Sequence changes in a minibinder directed at an acyl-CoA thioesterase

An exposed stretch of β-strand poses a mixed chemical problem for a binder. Its backbone amides and carbonyls need new hydrogen-bond partners once water is displaced, while its side chains, here largely leucines and asparagines, present nonpolar and polar groups in close succession. The site examined here, on an acyl-CoA thioesterase from the Terrabacteria group, combined such a strand with a neighbouring helix and charged loops.

Target sequence: MMKQSSDEKTVALEDFPFQTFDKVRYADTDRQGHVNNAAFATFLETGRVEFLYDPQSPLAAQEAAFVIANLNLNLLAEINWPGRVEIGTAVSKVGNSSIRLFQGLFQDGRLVATAETVIVQMNEETRKSHPLTDAAKAFLSQQQMSQKE

Starting sequence of the 94-residue minibinder: DADYNERVTLEADADVDATVTVTRTEDDGTVTRTFTIDLGDDAPLVATVTGTDPFIFEAPASVVDDDGEVEEYRVSLDFDPETGDVRVRVRRLR

Here is the predicted structure of the unmutated complex.
């Protein structure tokens, strides 16, 4: 529950170390041109997948993959068609086998959604949690939100 | 606590332990609802929506059991503000 907007930190796309975008599809809209709530999760997924599976920064251990253990989604404002959305992704905590992410979804500079997600690395054969590699932990620890002053 | 419980219908595969909670708060005329879908002991799926519009949500979710084994699910939620009905479907994928 939001009591005061001034007590909430202002989140901007530039605060995120990883940024990407997605195109708003007409198929995602209602008759008034507002994007269905279901599409917000899809846009946020684009940001997570591009971050977790960036080939220039391979994070997964051999024989392992990432799965979502928890998703906390906050829908704050409508997304309009036509246009695009910008997606920020940052790491808030690095566990032994898990990653906590914070994401922001923006349109034209306006924050329209946030998400907190816990990701667990899983060994694909055993389907058990699998420790992150030391290289992944080091990289992920550098992907926090910028602090505004 | 919610001012009143919406009518929740949960459809889950036979071996799925799921719990759905809906809470409603009102602040300065603005209604906020939080939908919590618990799949076992931890890591609930939570969505918070402000306003009275219909809400449709679908997402994957995973639960890690005591042995470290990952169970994967698809969760969908459909809220109809005119009737107050909340329909949740949980399907186990793996």
């Amino acid at each position: 529950m939001m009591k005061q907007s001034s007590d909430e930190k202002t989140v901007a796309l530039e605060d995120f170390p990883f940024q990407t975008f997605d195109k708003v599809r007409y198929a995602d809209t209602d008759r008034q041109g507002h994007v269905n709530n279901a599409a917000f999760a899809t846009f946020l997924e684009t940001g997570r997948v591009e971050f977790l599976y960036d080939p220039q920064s391979p994070l997964a251990a051999q024989e392992a993959a990432f799965v979502i253990a928890n998703l906390n989604l906050n829908l704050l404002a409508e997304i309009n068609w036509p246009g695009r959305v910008e997606i920020g992704t940052a790491v808030s905590k690095v566990g032994n086998s898990s990653i906590r992410l914070f994401q922001g979804l923006f349109q034209d500079g306006r924050l329209v959604a946030t998400a907190e997600t816990v990701i667990v690395q899983m060994n694909e054969e055993t389907r058990k949690s699998h420790p992150l590699t030391d290289a992944a932990k080091a990289f992920l620890s550098q992907q926090q939100m910028s602090q505004k002053e | 606590d919610a001012d009143y419980n919406e009518r929740v219908t949960l459809e889950a595969d036979a071996d799925v332990d799921a719990t759905v909670t809906v809470t409603r708060t009102e602040d300065d005329g603005t209604v906020t609802r939080t939908f919590t879908i618990d799949l076992g002991d931890d890591a609930p799926l939570v969505a918070t929506v402000t306003g009275t519009d219909p809400f449709i949500f679908e997402a994957p979710a995973s639960v890690v059991d005591d042995d470290g084994e990952v169970e994967e699910y698809r969760v969908s939620l459909d809220f109809d503000p005119e009737t107050g009905d909340v329909r949740v479907r949980v399907r186990r994928l793996r």

All structures and mutational effects were inferred from computational predictions, and none was measured. Each mutant was made from the running best, initially the starting design, and compared with it.

In the starting model, binder strand 4 paired through the backbone of Val46 and Thr48 with target Leu71, Leu73 and Leu75. Strand 5 laid Phe55 and Phe57 against those leucines and paired through Ser62 with target Ile68. Strand 6 met the target loop spanning Arg127 to Ser129.

The first mutant carried leucine in place of Thr48 and threonine in place of Phe55. Next to the running best, it was predicted to bind the target worse. Thr48 had formed backbone hydrogen bonds with target Leu73 and Leu75, and Phe55 had rested against target Asn37 and Leu75. The mutant could not be placed reliably on the target, so its contacts were unknown. Losing the aromatic ring may have removed useful packing, but the effects of the two mutations could not be separated, and neither was kept.

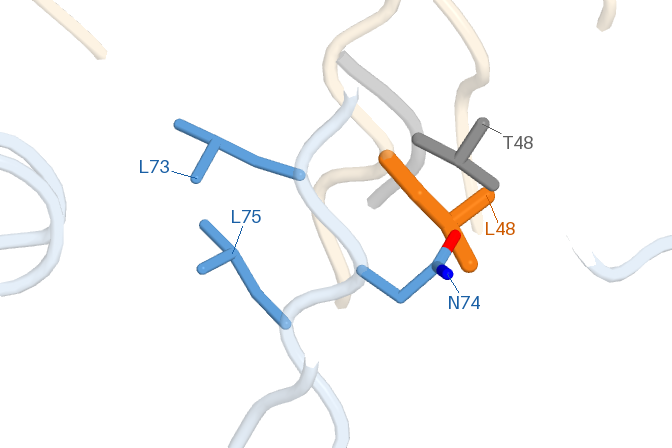
Leucine in place of binder Thr48 is shown near target Leu73, Asn74 and Leu75, with the old side chain gray, the new one orange and the target residues blue. Each close-up shows one of several predicted models, with close polar atoms joined by dashes; the text follows the consensus of the predictions, so the two can differ.

Tyrosine in place of Glu72 yielded a binder expected to grip the target far less firmly than the running best. Glu72, on strand 6, had formed a salt bridge with target Arg127, whereas the mutant gave no dependable bound structure. Tyrosine is neutral and much bulkier, so the lost charge pairing, poor fit of the ring, or both could have been responsible. Glutamate was retained.

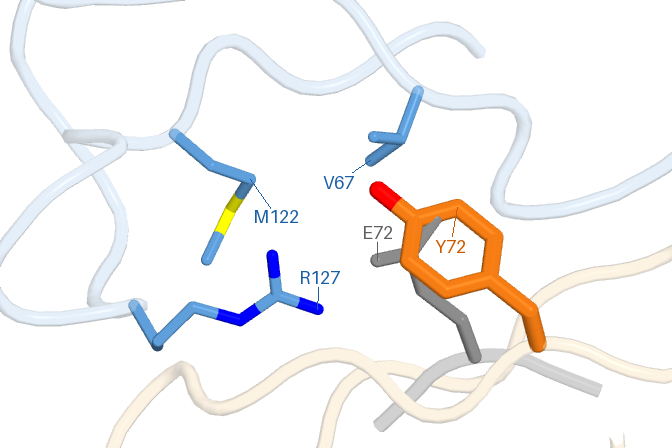
Tyrosine in place of binder Glu72 is shown with target Val67, Met122 and Arg127.

In the mutant with isoleucine in place of Ser62 and aspartate in place of Glu72, predicted recognition of the target was far poorer. Ser62 had lain against target Val67 and hydrogen-bonded to the backbone of Ile68, and again the new arrangement was too uncertain to interpret. Aspartate preserved the negative charge but may have been too short to reach target Arg127, and the branched isoleucine may have crowded the strand pairing. Neither explanation was tested alone, and the starting design remained the running best.

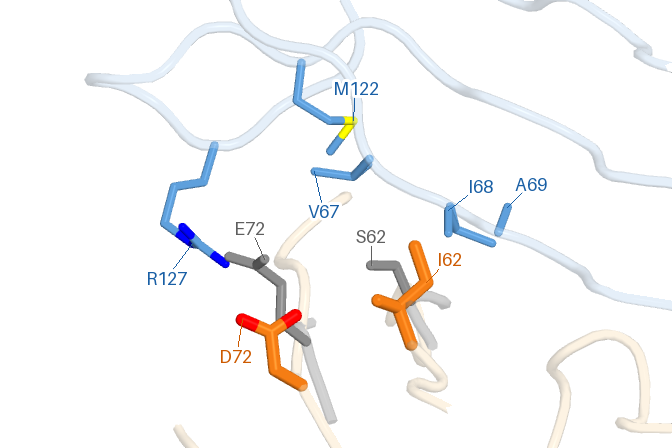
Isoleucine in place of binder Ser62 and aspartate in place of Glu72 are shown with target Val67, Ile68, Ala69, Met122 and Arg127.

The computed effect on binding of arginine in place of Asn5, together with asparagine in place of Thr48, was positive. Loop position 5 made no persistent contact with the target in either form. Asn48 kept the backbone bonds to target Leu73 and Leu75 and added a hydrogen bond and packing with Asn74. Elsewhere, target Lys128 lost its bond to binder Asp67 and gained contact with binder Glu69. An amide can both donate and accept hydrogen bonds, which suits an asparagine neighbour, although the contribution of Asn48 was not isolated. Both mutations were carried forward.

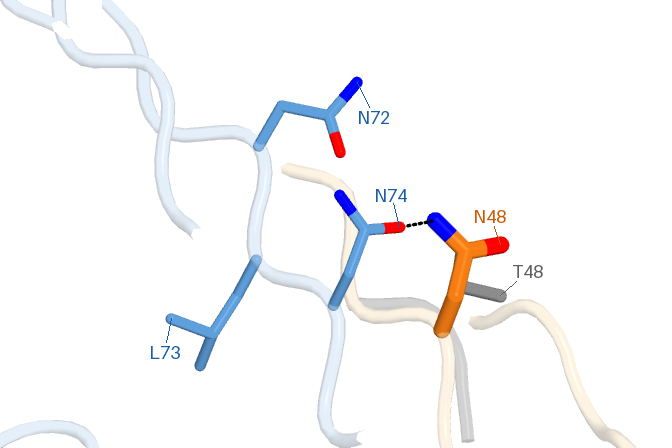
Asparagine in place of binder Thr48 is shown with target Asn72, Leu73 and Asn74.

Next to this new running best, the mutant with isoleucine in place of Val64 was predicted to bind about equally well. Val64, on strand 5, had touched target Val120, but isoleucine found no consistent partner. Binder Asp67 regained its backbone bond to target Lys128, while binder Val70 gained a bond to target Arg127 and lost contact with Lys128. These small shifts may have offset one another, and valine was kept.

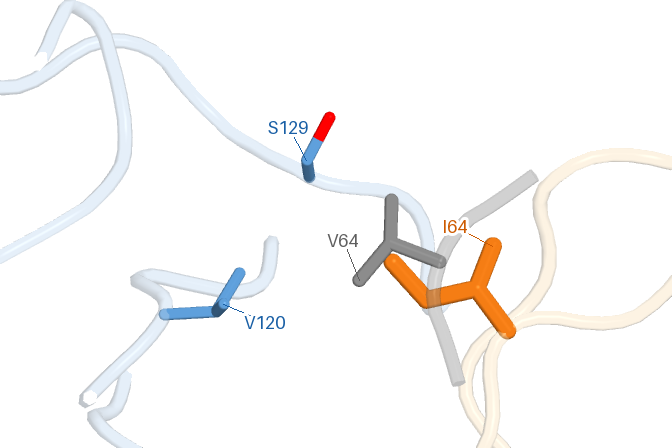
Isoleucine in place of binder Val64 is shown with target Val120 and Ser129.

Glutamine in place of Ala59 yielded a binder modelled to grip the target more firmly than the running best. Alanine at this strand 5 position had made no lasting contact, whereas glutamine lay against target Leu71. The gain probably came from reach, since the methylene groups of glutamine can cover a leucine while its amide stays accessible to water. The mutation was adopted.

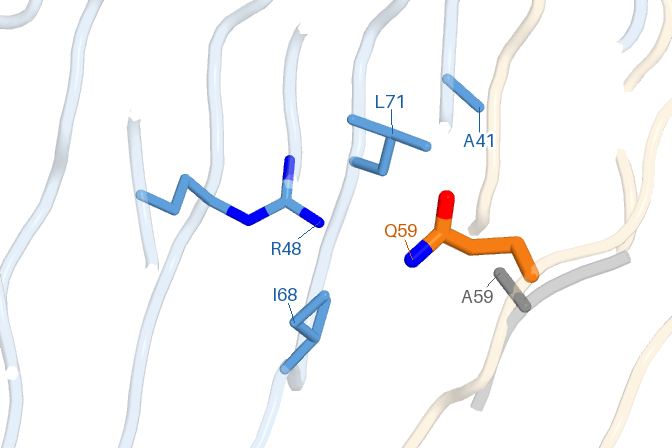
Glutamine in place of binder Ala59 is shown with target Ala41, Arg48, Ile68 and Leu71.

In the mutant with glutamine in place of Arg94, computed recognition of the target was poorer. Arg94, on strand 7, had sat close to the similarly charged target Arg127, which glutamine only grazed. Backbone bonds also shifted on strand 4, where Ala43 gained one to target Asn70 and Pro44 switched from Asn70 to Leu71. Relieving a charge repulsion would ordinarily help, and the contacts did not clearly explain the loss. Arginine stayed.

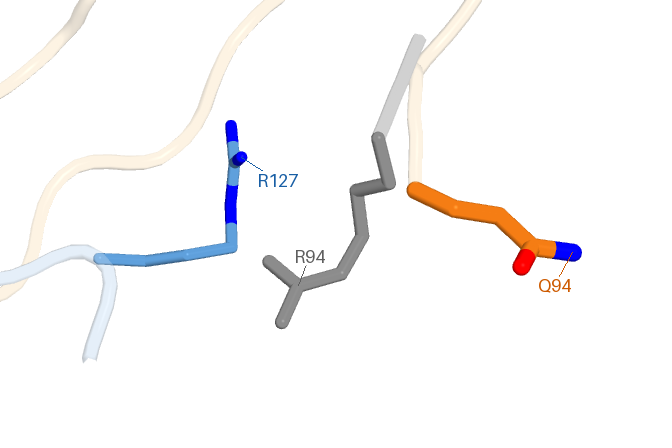
Glutamine in place of binder Arg94 is shown with target Arg127.

The predicted effect on binding of alanine in place of Gln59, combined with histidine in place of Pro60, was strongly negative. Returning to alanine removed the contact with target Leu71, while histidine, like proline, only brushed target Ile68. Binder Pro54 lost its backbone bond to target Asn37 and Phe55 came away from target Leu75, although Glu72 gained packing against target Arg127. Undoing the earlier improvement presumably accounted for part of the decline, and histidine may have added to it by altering how strand 5 lay. The pair was discarded.

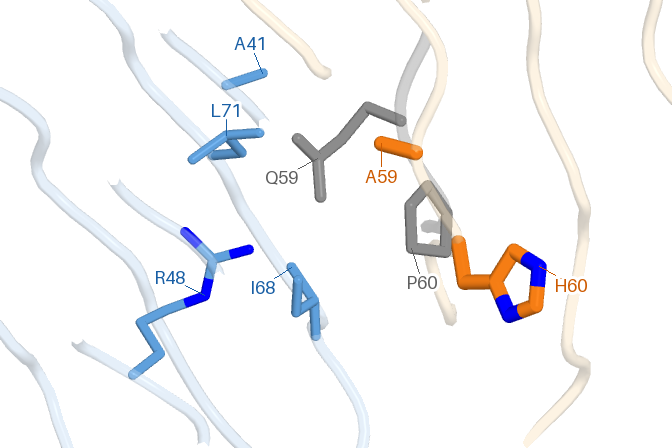
Alanine in place of binder Gln59 and histidine in place of Pro60 are shown with target Ala41, Arg48, Ile68 and Leu71.

Compared with the running best, the mutant with methionine in place of Val49 was expected to bind worse. Both side chains rested on target Leu75, so the contacts offered no explanation. One possibility was that β-branched valine supported the extended shape of strand 4 better than flexible methionine did. Valine was retained.

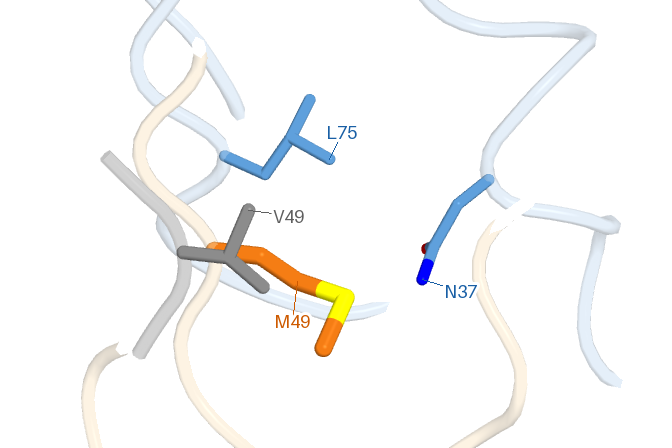
Methionine in place of binder Val49 is shown with target Asn37 and Leu75.

Serine in place of Pro44, with valine in place of Ile56, yielded a binder predicted to hold the target more firmly than the running best. Pro44 had made a backbone hydrogen bond to target Asn70. Ser44 paired with the backbone of target Ala69 and Leu71 and also bonded to Asn70, as the backbone of binder Asp42 now did. Ile56 had packed against target Ala38, whereas valine only skimmed Asn37 and Ala38. Serine has the backbone NH that proline lacks, making extended strand pairing a plausible cause, though neither mutation was examined alone. Both entered the running best.

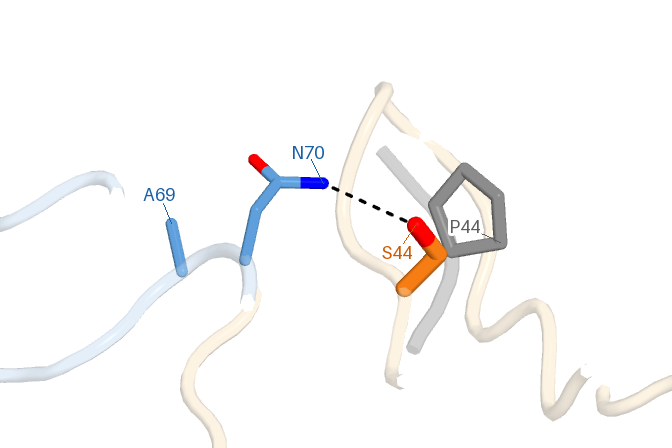
Serine in place of binder Pro44 is shown with target Ala69 and Asn70.

In the mutant with alanine in place of Ser62 and glutamine in place of Arg94, modelled recognition of the target was essentially intact. Alanine preserved the contact with target Val67 and the backbone pairing with Ile68, suggesting that the serine hydroxyl was dispensable. Gln94 lay against target Arg127 without the like charge. New packing appeared between binder Ala47 and target Leu73, and between binder Glu72 and target Val67 and Met122. Gln94 alone had been unfavourable earlier, so either Ala62 or the changed background may have compensated. Neither mutation was taken forward.

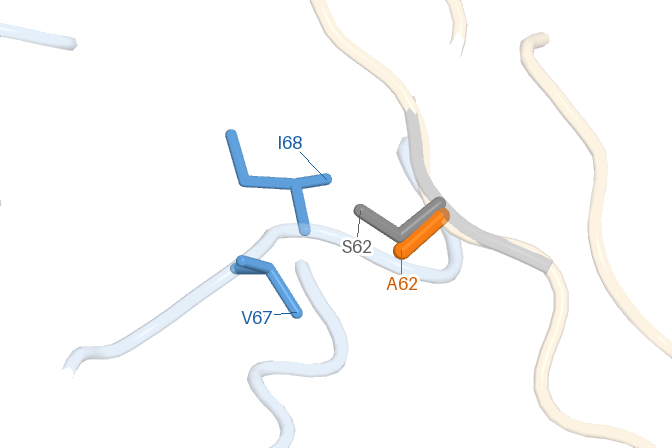
Alanine in place of binder Ser62 is shown with target Val67 and Ile68.

The effect of methionine in place of Ala61 on predicted binding was positive. Alanine had scarcely reached target Ile68 from strand 5, whereas methionine spread across Ile68, Asn70 and Leu71. Binder Thr50 also gained backbone pairing with target Leu75. A long, flexible, nonpolar side chain appeared well suited to filling the space that alanine had left over this largely hydrophobic patch. This mutant became the running best.

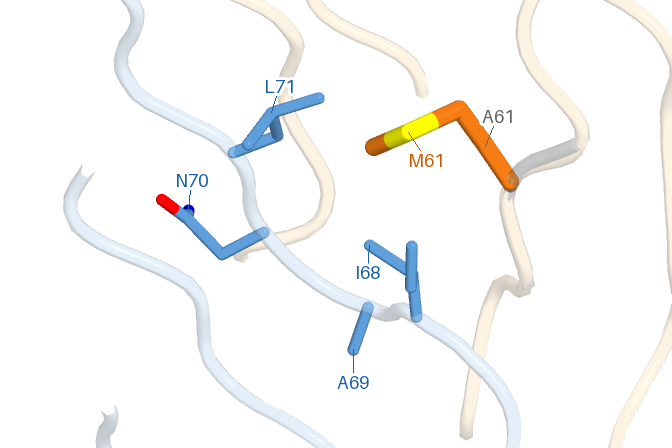
Methionine in place of binder Ala61 is shown with target Ile68, Ala69, Asn70 and Leu71.

Next to the running best, the mutant with alanine in place of Val56 and methionine in place of Ser62 was computed to bind worse. Ala56 formed a backbone bond with target Ala38, which valine had only lightly touched. Met62 kept the contacts of serine and extended to target Ala69 and Val120. However, binder Met61 lost target Leu71, Val64 lost target Val120, and Gly68 no longer paired with target Ser129. Methionine may have gained its contacts at its neighbours' expense, although a cost from Ala56 could not be excluded. Both mutations were dropped.

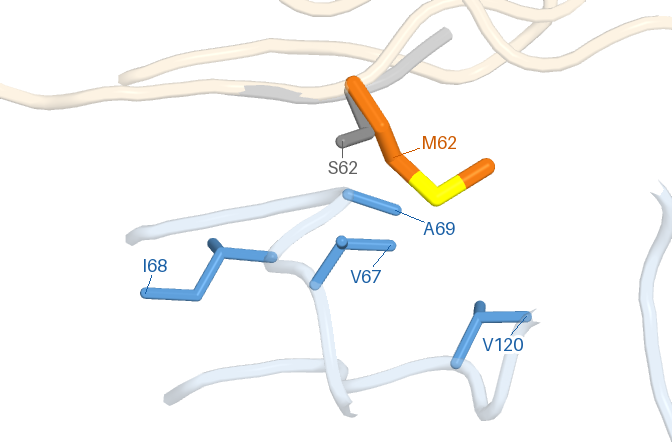
Methionine in place of binder Ser62 is shown with target Val67, Ile68, Ala69 and Val120.

Glycine in place of Asp42 yielded a binder expected to grip the target about as firmly as the running best. This loop residue bonded to target Asn70 through its backbone in both forms, which probably explained why the side chain mattered little. Binder Val56 gained a backbone bond with target Ala38, with no evident net benefit. Aspartate was left in place.

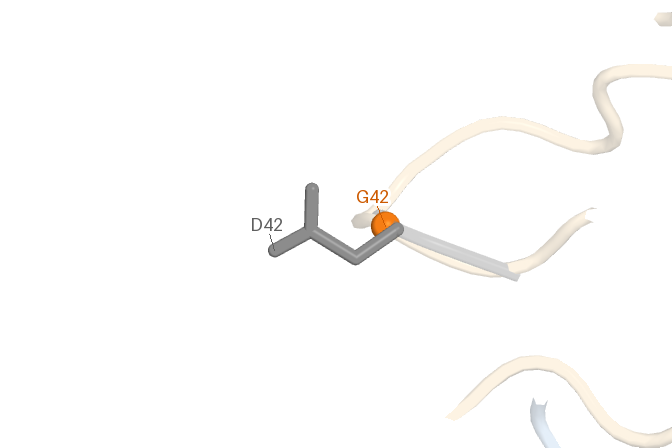
Glycine in place of binder Asp42 is shown, with no target residue near enough to be drawn.

In the mutant with tryptophan in place of Phe57 and glutamine in place of Ser62, predicted recognition of the target was far poorer. Tryptophan kept the contacts of phenylalanine with target Ala41 and Leu73 and added Leu71. Glutamine kept those of serine and added a hydrogen bond to the backbone of target Ile68. Meanwhile, binder Met61 came away from target Ile68 and Asn70, and Asn48 lost a bond to the backbone of target Leu73. Either larger residue, or both, may have crowded an already filled interface, and the pair was rejected.

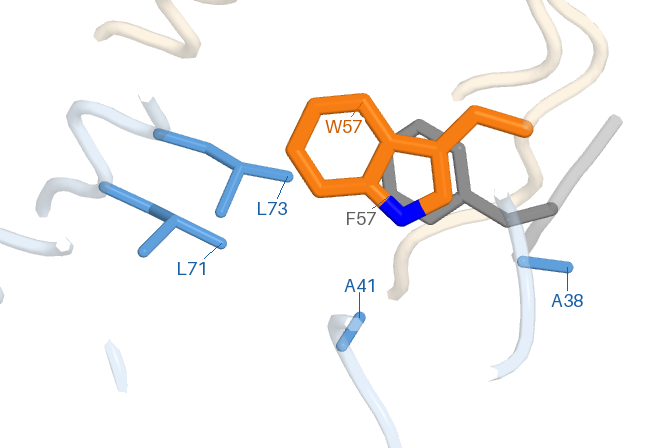
Tryptophan in place of binder Phe57 is shown with target Ala38, Ala41, Leu71 and Leu73.

The best design overall therefore carried Arg5, Ser44, Asn48, Val56, Gln59 and Met61. It was predicted to bind far better than the starting design, and its interface was modelled with confidence.

Final binder sequence: DADYRERVTLEADADVDATVTVTRTEDDGTVTRTFTIDLGDDASLVANVTGTDPFVFEQPMSVVDDDGEVEEYRVSLDFDPETGDVRVRVRRLR

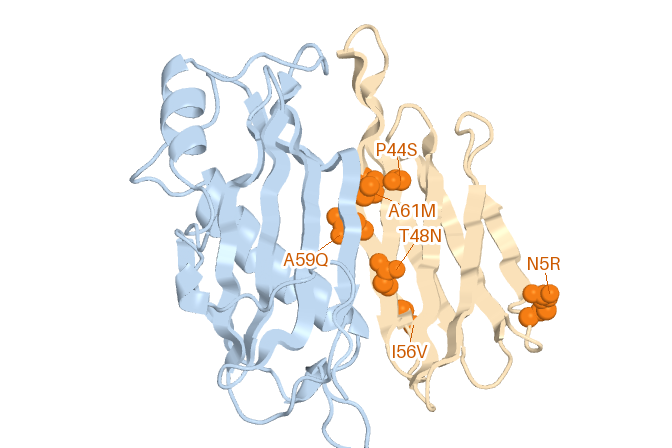
The whole final complex is shown with the target pale blue, the binder pale orange and the side chains that differ from the start as orange spheres.

Taken together, the predictions favoured a binder that paired its backbone along target Ala69 to Leu75 through positions 44, 46, 48 and 50. Serine at 44 and asparagine at 48, each introduced alongside another mutation, supplied polar partners for the target's asparagines. Longer side chains at binder positions 59 and 61, glutamine and methionine, each helped, apparently by covering the patch around target Leu71, while Val49, Phe55 and Phe57 covered the adjoining leucines. At the target's charged loop, the models favoured Glu72 opposite Arg127, supported by backbone pairing from binder Gly68 and Val70, and replacing Arg94 brought no gain. They disfavoured tyrosine at 72 and methionine at 49. Position 62 appeared best kept small, since every mutant with a larger residue there fared worse, although each also carried a second mutation. Added bulk was favoured where it filled unused space and disfavoured where it came with the loss of neighbouring packing and hydrogen bonds.